How does a binder grip a patch that is greasy in the middle and charged around the edge? The site on this Streptomyces acyl carrier protein combines helical leucines, which offer nonpolar surface, with glutamates and a short strand whose backbone can form hydrogen bonds. Our candidate partner is a 123-residue nanobody. All structures and binding effects here are computed predictions, not laboratory measurements.

Target sequence: MSDPRPTHTPPASSATYTVICTALHETFGIDTAELHPDATFEELDVDSLALLEFALVMGERLGVTGETELRPGMTLAEATALVDTYSPAAHPTSAVTAASST

Starting nanobody: QLQLQESGPGLVKPSETLSLTCTVSGGSATGVRILWGWIRQPPGKGLEWIGHIDQSGSTDYNPSLENRVTISVDTSKNQFSLKLSSVTAADTAVYYCARLLISYEDGGVSLVRGQGTLVTVSS

Numbering runs sequentially along each chain, without an antibody scheme. In the starting model, the binder's framework residues I39, L47 and W49 gather around target L56. Its third variable loop, CDR3, supplies the rest: L100, I102 and V109 meet target L52, while V109 and L111 make backbone hydrogen bonds to the target strand. Each variant is compared with the parent sequence, meaning the best design so far.

What's the likely effect of G108K together with L111Y?

Prediction: Likely a loss in binding. Binder G108 only grazes the target, whereas lysine rests against target E69 and R71. Tyrosine at 111 keeps the leucine's contact with target L56 and adds A55, but the backbone hydrogen bond to target T68 disappears. Binder S110 and V112 also lose hold of target E67. The extra side-chain contact may come at the expense of strand pairing, though neither replacement is tested alone.

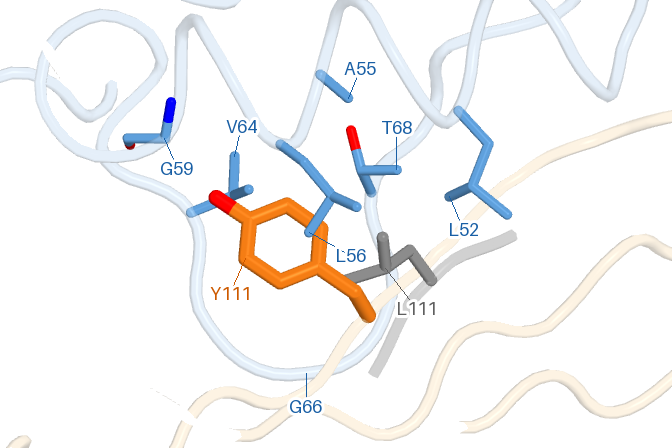
L111Y near target A55, L56 and T68, with the old side chain in gray, the new one in orange and target residues in blue. The close-ups each come from a single predicted structure, whose polar contacts are dashed; a bond that most other predictions lack is treated as absent in the text.

Is the variant with S110V and L111S going to bind the target worse?

Prediction: Yes, worse. Valine lies against target E67 and E69 but has no hydroxyl to reproduce the hydrogen bond from binder S110 to E67. Serine at 111 preserves the backbone bond to target T68 while giving up the leucine's contact with target L56. Losing either the polar bond or the nonpolar cover could explain the decline.

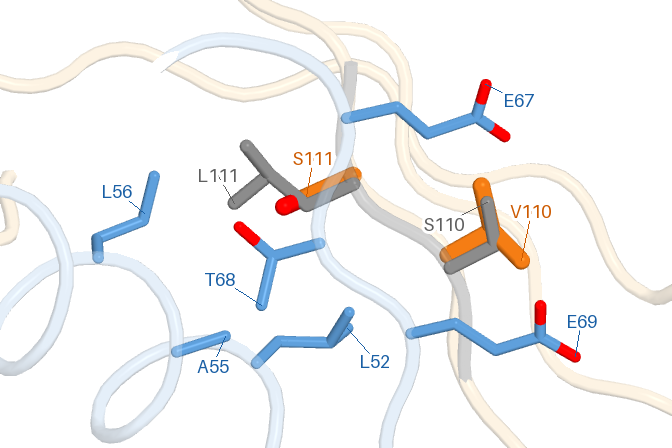
S110V and L111S beside target L56, E67, T68 and E69.

Should I prioritize I102Q plus G107F when choosing which binders to make?

Prediction: No, deprioritize it; expected binding falls sharply. In the parent sequence, I102 nestles against target S48, L49 and L52, and the backbone of G107 hydrogen-bonds to S48. With a polar glutamine and a bulky phenylalanine in their places, the nanobody has no reliable placement on the target, so there are no new contacts to interpret.

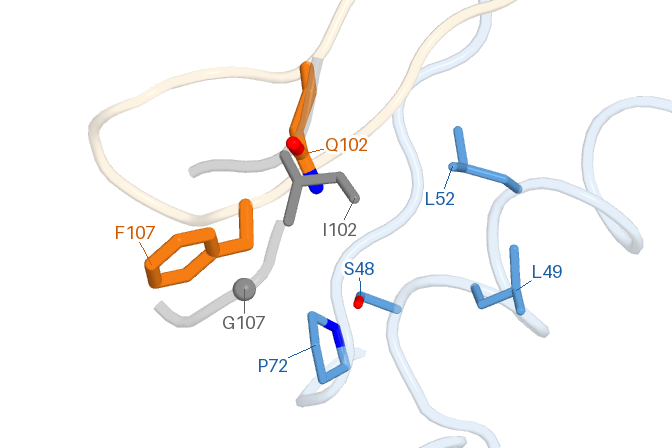
I102Q and G107F with target S48, L49, L52 and P72.

Is the I102W variant worth synthesizing if my goal is tighter binding?

Prediction: No, it probably binds much worse. This single replacement is enough to leave the binding arrangement uncertain. Tryptophan is hydrophobic, like isoleucine, so greasiness alone seems insufficient beside target L49 and L52. Its broad, rigid rings may not fit where the compact branched side chain sits.

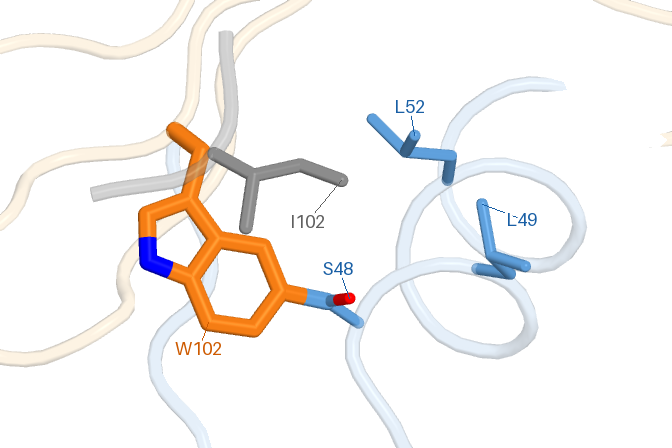
I102W alongside target S48, L49 and L52.

True or false: the G107S variant binds the target less tightly than the parent sequence does.

Prediction: True, it is expected to bind less tightly. Serine keeps the backbone hydrogen bond to target S48 and even adds contact with target P72, so the contacts do not explain the loss. One possibility is that this part of CDR3 needs a bend that glycine adopts more easily.

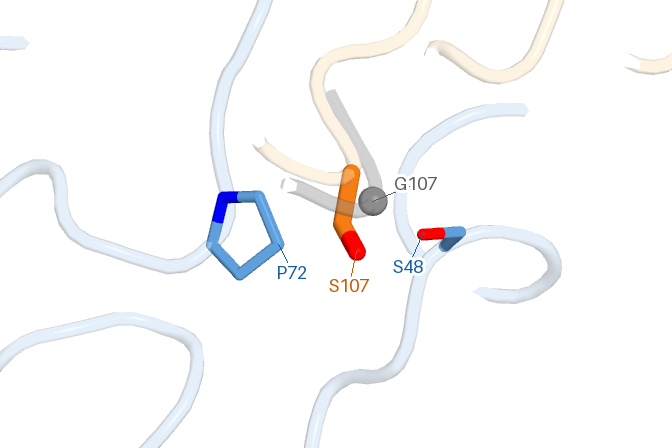
G107S with target S48 and P72.

What's the likely effect of Q55N together with L100S?

Prediction: Likely a gain in binding. Binder position 55, in CDR2, makes no lasting target contact as either glutamine or asparagine. Binder position 100 touches target L52 both before and after shrinking to serine. A smaller side chain might let CDR3 settle more comfortably, but the contacts offer no clear explanation, and the credit cannot be divided. Both replacements enter the parent sequence.

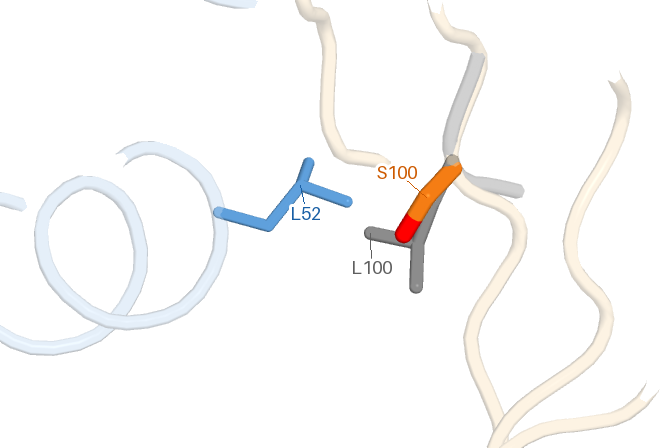
L100S next to target L52.

Is the A29G variant going to bind the target worse?

Prediction: Yes, it is expected to bind worse than the updated parent sequence. Binder position 29 lies in CDR1 and has no consistent contact with the target in either form. Any effect is presumably indirect, perhaps because glycine makes that loop more flexible.

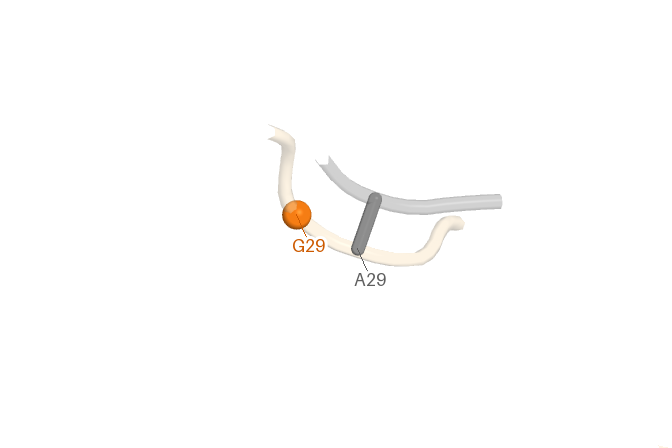
A29G, with no target residue near enough to be drawn.

Should I put S110H high on my list of binders to make?

Prediction: No, move it down; predicted binding drops steeply. Binder S110 both touches target E67 and hydrogen-bonds to it. Histidine keeps the touch and loses the bond. Although histidine can donate hydrogen bonds, its ring probably cannot put a donor where the short serine hydroxyl meets this glutamate.

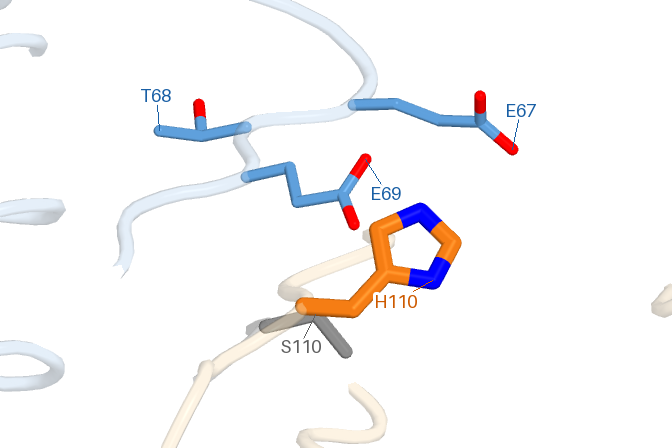
S110H beside target E67, T68 and E69.

Is I102Q on its own worth synthesizing for tighter binding?

Prediction: No, it probably binds far worse. The parent's isoleucine now contacts target S48 and L52, while the glutamine variant yields no trustworthy complex. I102Q is therefore damaging in the model even without G107F. A plausible reason is that its amide must shed water to lie against a leucine, which offers no side-chain hydrogen bond in return.

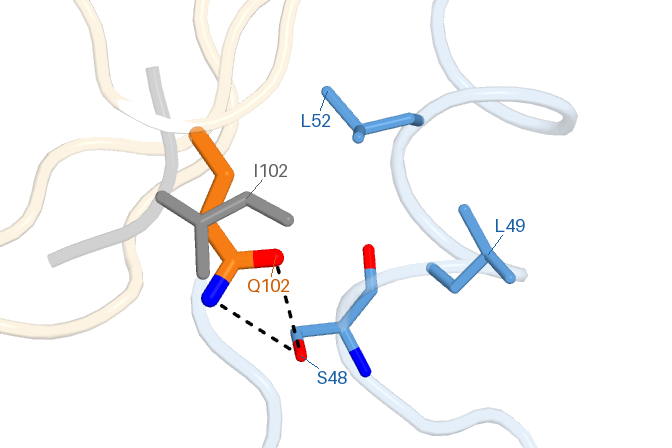
I102Q with target S48, L49 and L52.

True or false: the R99Y variant binds less tightly than the parent sequence.

Prediction: True, and the modelled loss is large. Binder R99, at the start of CDR3, only brushes target E67, and tyrosine makes no persistent contact at all. So small a contact change hardly accounts for the result. Arginine may help through attraction to the acidic target surface, or by supporting the loop's shape.

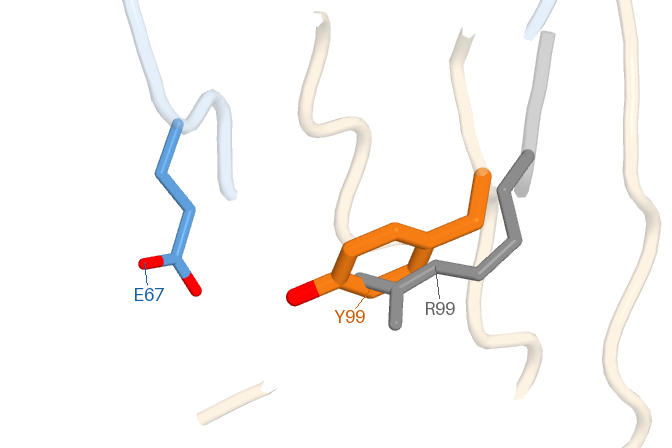
R99Y near target E67.

What's the likely effect of I102Y?

Prediction: Likely a large loss in binding. The isoleucine's fit against target S48 and L52 gives way to a complex that cannot be placed with confidence. Tyrosine echoes tryptophan, suggesting that a flat aromatic ring is a poor shape for this spot.

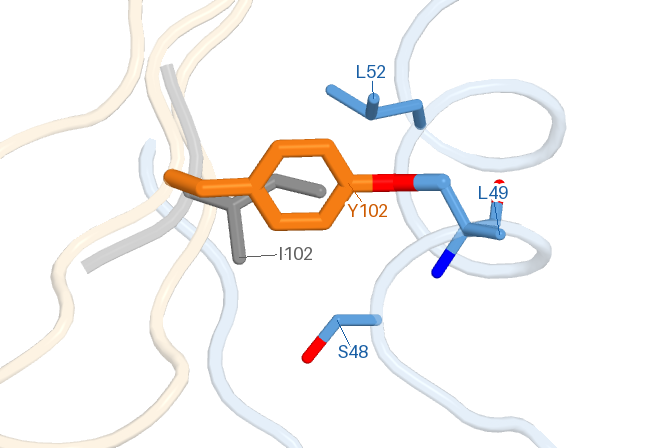
I102Y alongside target S48, L49 and L52.

Is the variant with I102L and S110R going to bind the target worse?

Prediction: Yes, far worse. Leucine at 102 retains target S48 but loses L52. Arginine at 110 trades the serine's hydrogen bond for salt bridges to target E67 and E69, and the whole nanobody shifts. Binder L35 now meets target L52 and E53, and binder H52 meets target L56, while framework residues I39, L47 and W49 all let go of that leucine.

Either replacement could drive the move. The lesson is that attractive new salt bridges have to be weighed against what happens across the rest of the interface.

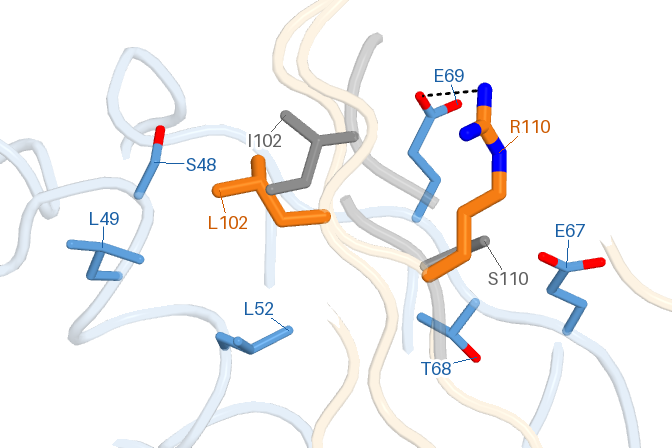
I102L and S110R with target S48, L52, E67 and E69.

Should I prioritize I102H for production?

Prediction: No, set it aside; computed binding falls a long way. Where isoleucine sits against target S48 and L52, histidine leaves no dependable bound structure. It is both polar and ring-shaped, combining two features that earlier replacements at this position suggest are unwelcome.

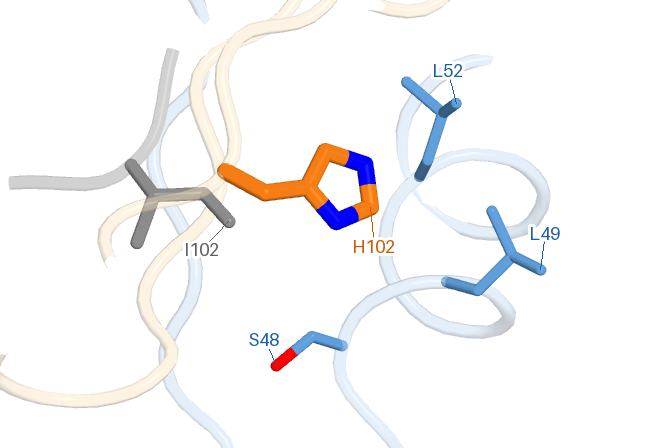
I102H with target S48, L49 and L52.

Is the variant with D106G and G108S worth synthesizing if I want a tighter grip?

Prediction: No, it probably binds much worse. Binder D106 skims target R71 and P72, and glycine retains only the faint P72 contact. Serine at 108 replaces glancing contacts with packing and a hydrogen bond at target E69. That apparent gain does not explain the outcome. Removing a negative charge near target R71 could matter, as could moving a glycine within the loop, but this pair cannot distinguish the two.

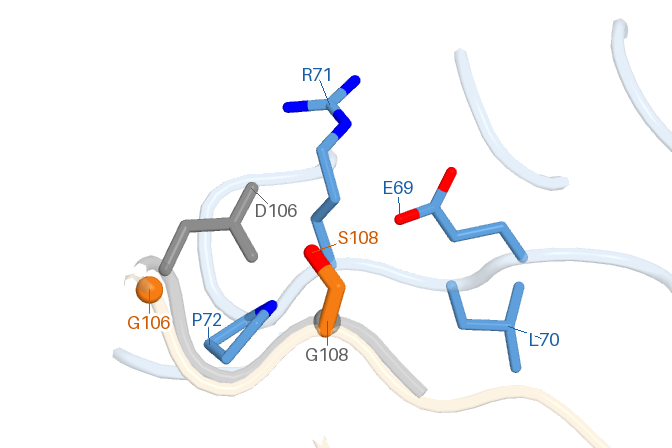
D106G and G108S beside target E69, L70, R71 and P72.

True or false: the S100D variant holds the target less tightly than the parent sequence does.

Prediction: True, much less tightly in the model. Aspartate still touches target L52, as serine does, but nearby binder I102 loses its contact with that leucine. Since both leucine and serine are accommodated at position 100, the likely trouble is charge: a carboxylate is costly to bury against a hydrophobic surface.

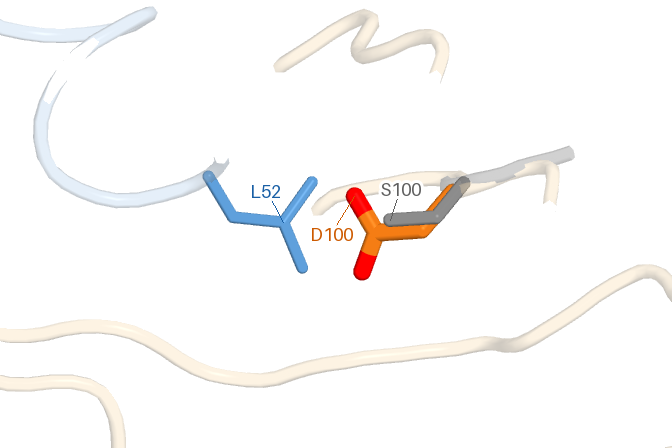
S100D near target L52, with the old binder laid onto the new pose.

What's the likely effect of V109I?

Prediction: Likely a gain in binding. Isoleucine keeps all of the valine's partners, target S48, L51, L52 and L70, along with the backbone hydrogen bond to L70. Both side chains branch close to the backbone, which suits an extended strand. The added carbon probably fills the space among the target's leucines more completely. V109I joins Q55N and L100S in the parent sequence.

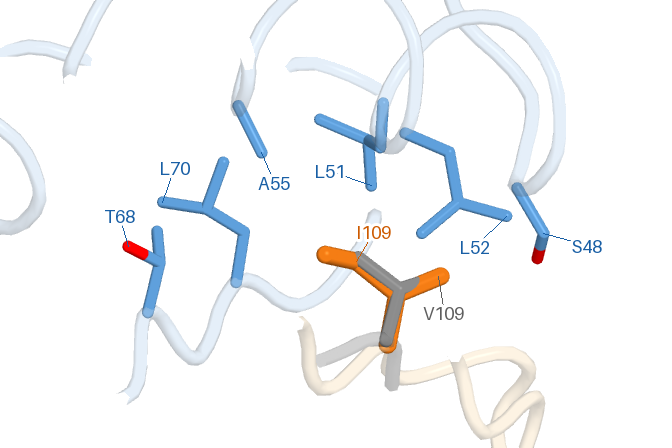
V109I among target S48, L51, L52 and L70.

Is the variant with I102H and G108W going to bind the target worse?

Prediction: Yes, much worse. Histidine loses target L52 and scarcely reaches S48, while tryptophan lies against target E69 and R71, making fuller contact than glycine does. Elsewhere, binder W49 picks up target L52, binder L111 meets target L56, and binder R99 forms a salt bridge with target E67.

Two backbone hydrogen bonds disappear, however: binder L47 to target E60, and binder G107 to target S48. I102H already fares badly alone, and adding tryptophan does not rescue the predicted binding.

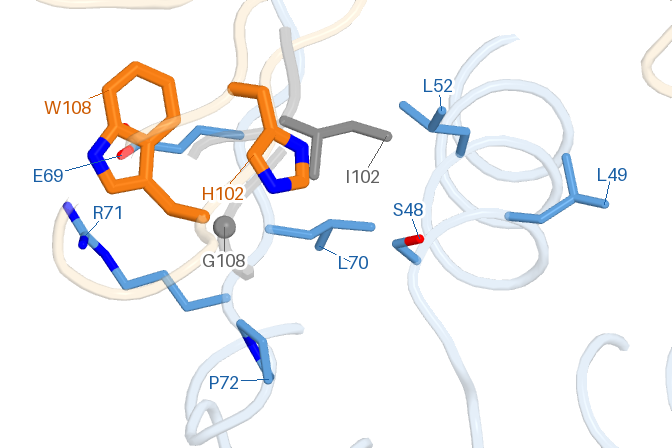
I102H and G108W with target S48, L52, E69 and R71.

Should I prioritize R99K when deciding what to make?

Prediction: No, deprioritize it; expected binding falls. Lysine keeps the positive charge but loses the arginine's light contact with target E67. Binder Q41 gains a hydrogen bond to target E60, while binder W49 loses contact with target E53. Taken with the larger predicted loss for tyrosine, this suggests that charge helps at position 99, and that arginine's reach or hydrogen-bonding geometry matters too.

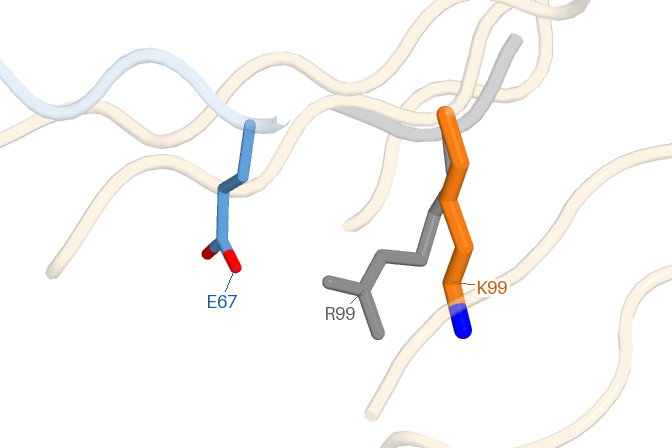
R99K near target E67.

The best design overall carries Q55N, L100S and V109I. It is predicted to bind far better than the starting nanobody, and its interface is modelled with confidence.

Final sequence: QLQLQESGPGLVKPSETLSLTCTVSGGSATGVRILWGWIRQPPGKGLEWIGHIDNSGSTDYNPSLENRVTISVDTSKNQFSLKLSSVTAADTAVYYCARSLISYEDGGISLVRGQGTLVTVSS

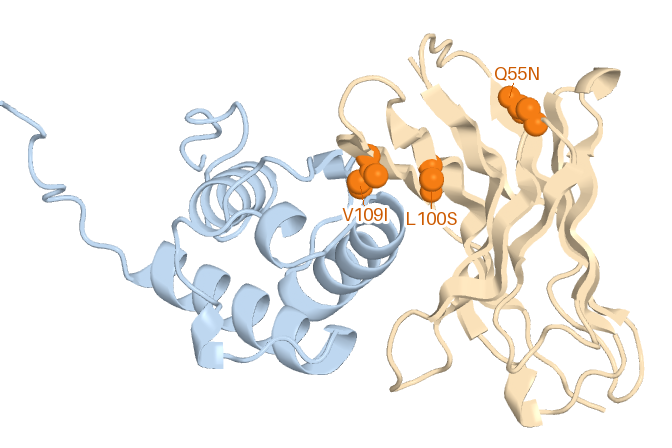
The whole final complex, with the target in pale blue, the binder in pale orange and side chains that differ from the start as orange spheres.

So what does this target want from a binder? The predictions favor compact, branched hydrophobic side chains against its leucines: isoleucine at binder 102 for target S48 and L52, and isoleucine at 109 among target L51, L52 and L70. Framework residues I39, L47 and W49 cover target L56. Beside target L52, the favored design has a small, neutral serine at 100, although its benefit is seen only together with Q55N.

Around that core, the predictions favor preserving backbone hydrogen bonds from binder G107, I109 and L111 to target S48, L70 and T68, respectively. They prefer glycine at binder 107, serine at 110 to bond with target E67, and arginine at 99 and alanine at 29 despite little or no direct contact. Glycine is also the cautious choice at binder 108, where replacements appear only in pairs. They argue against aromatic or polar side chains at binder 102, a negative charge at 100, and extra contacts at the rim that come with a loss of strand pairing or leucine cover.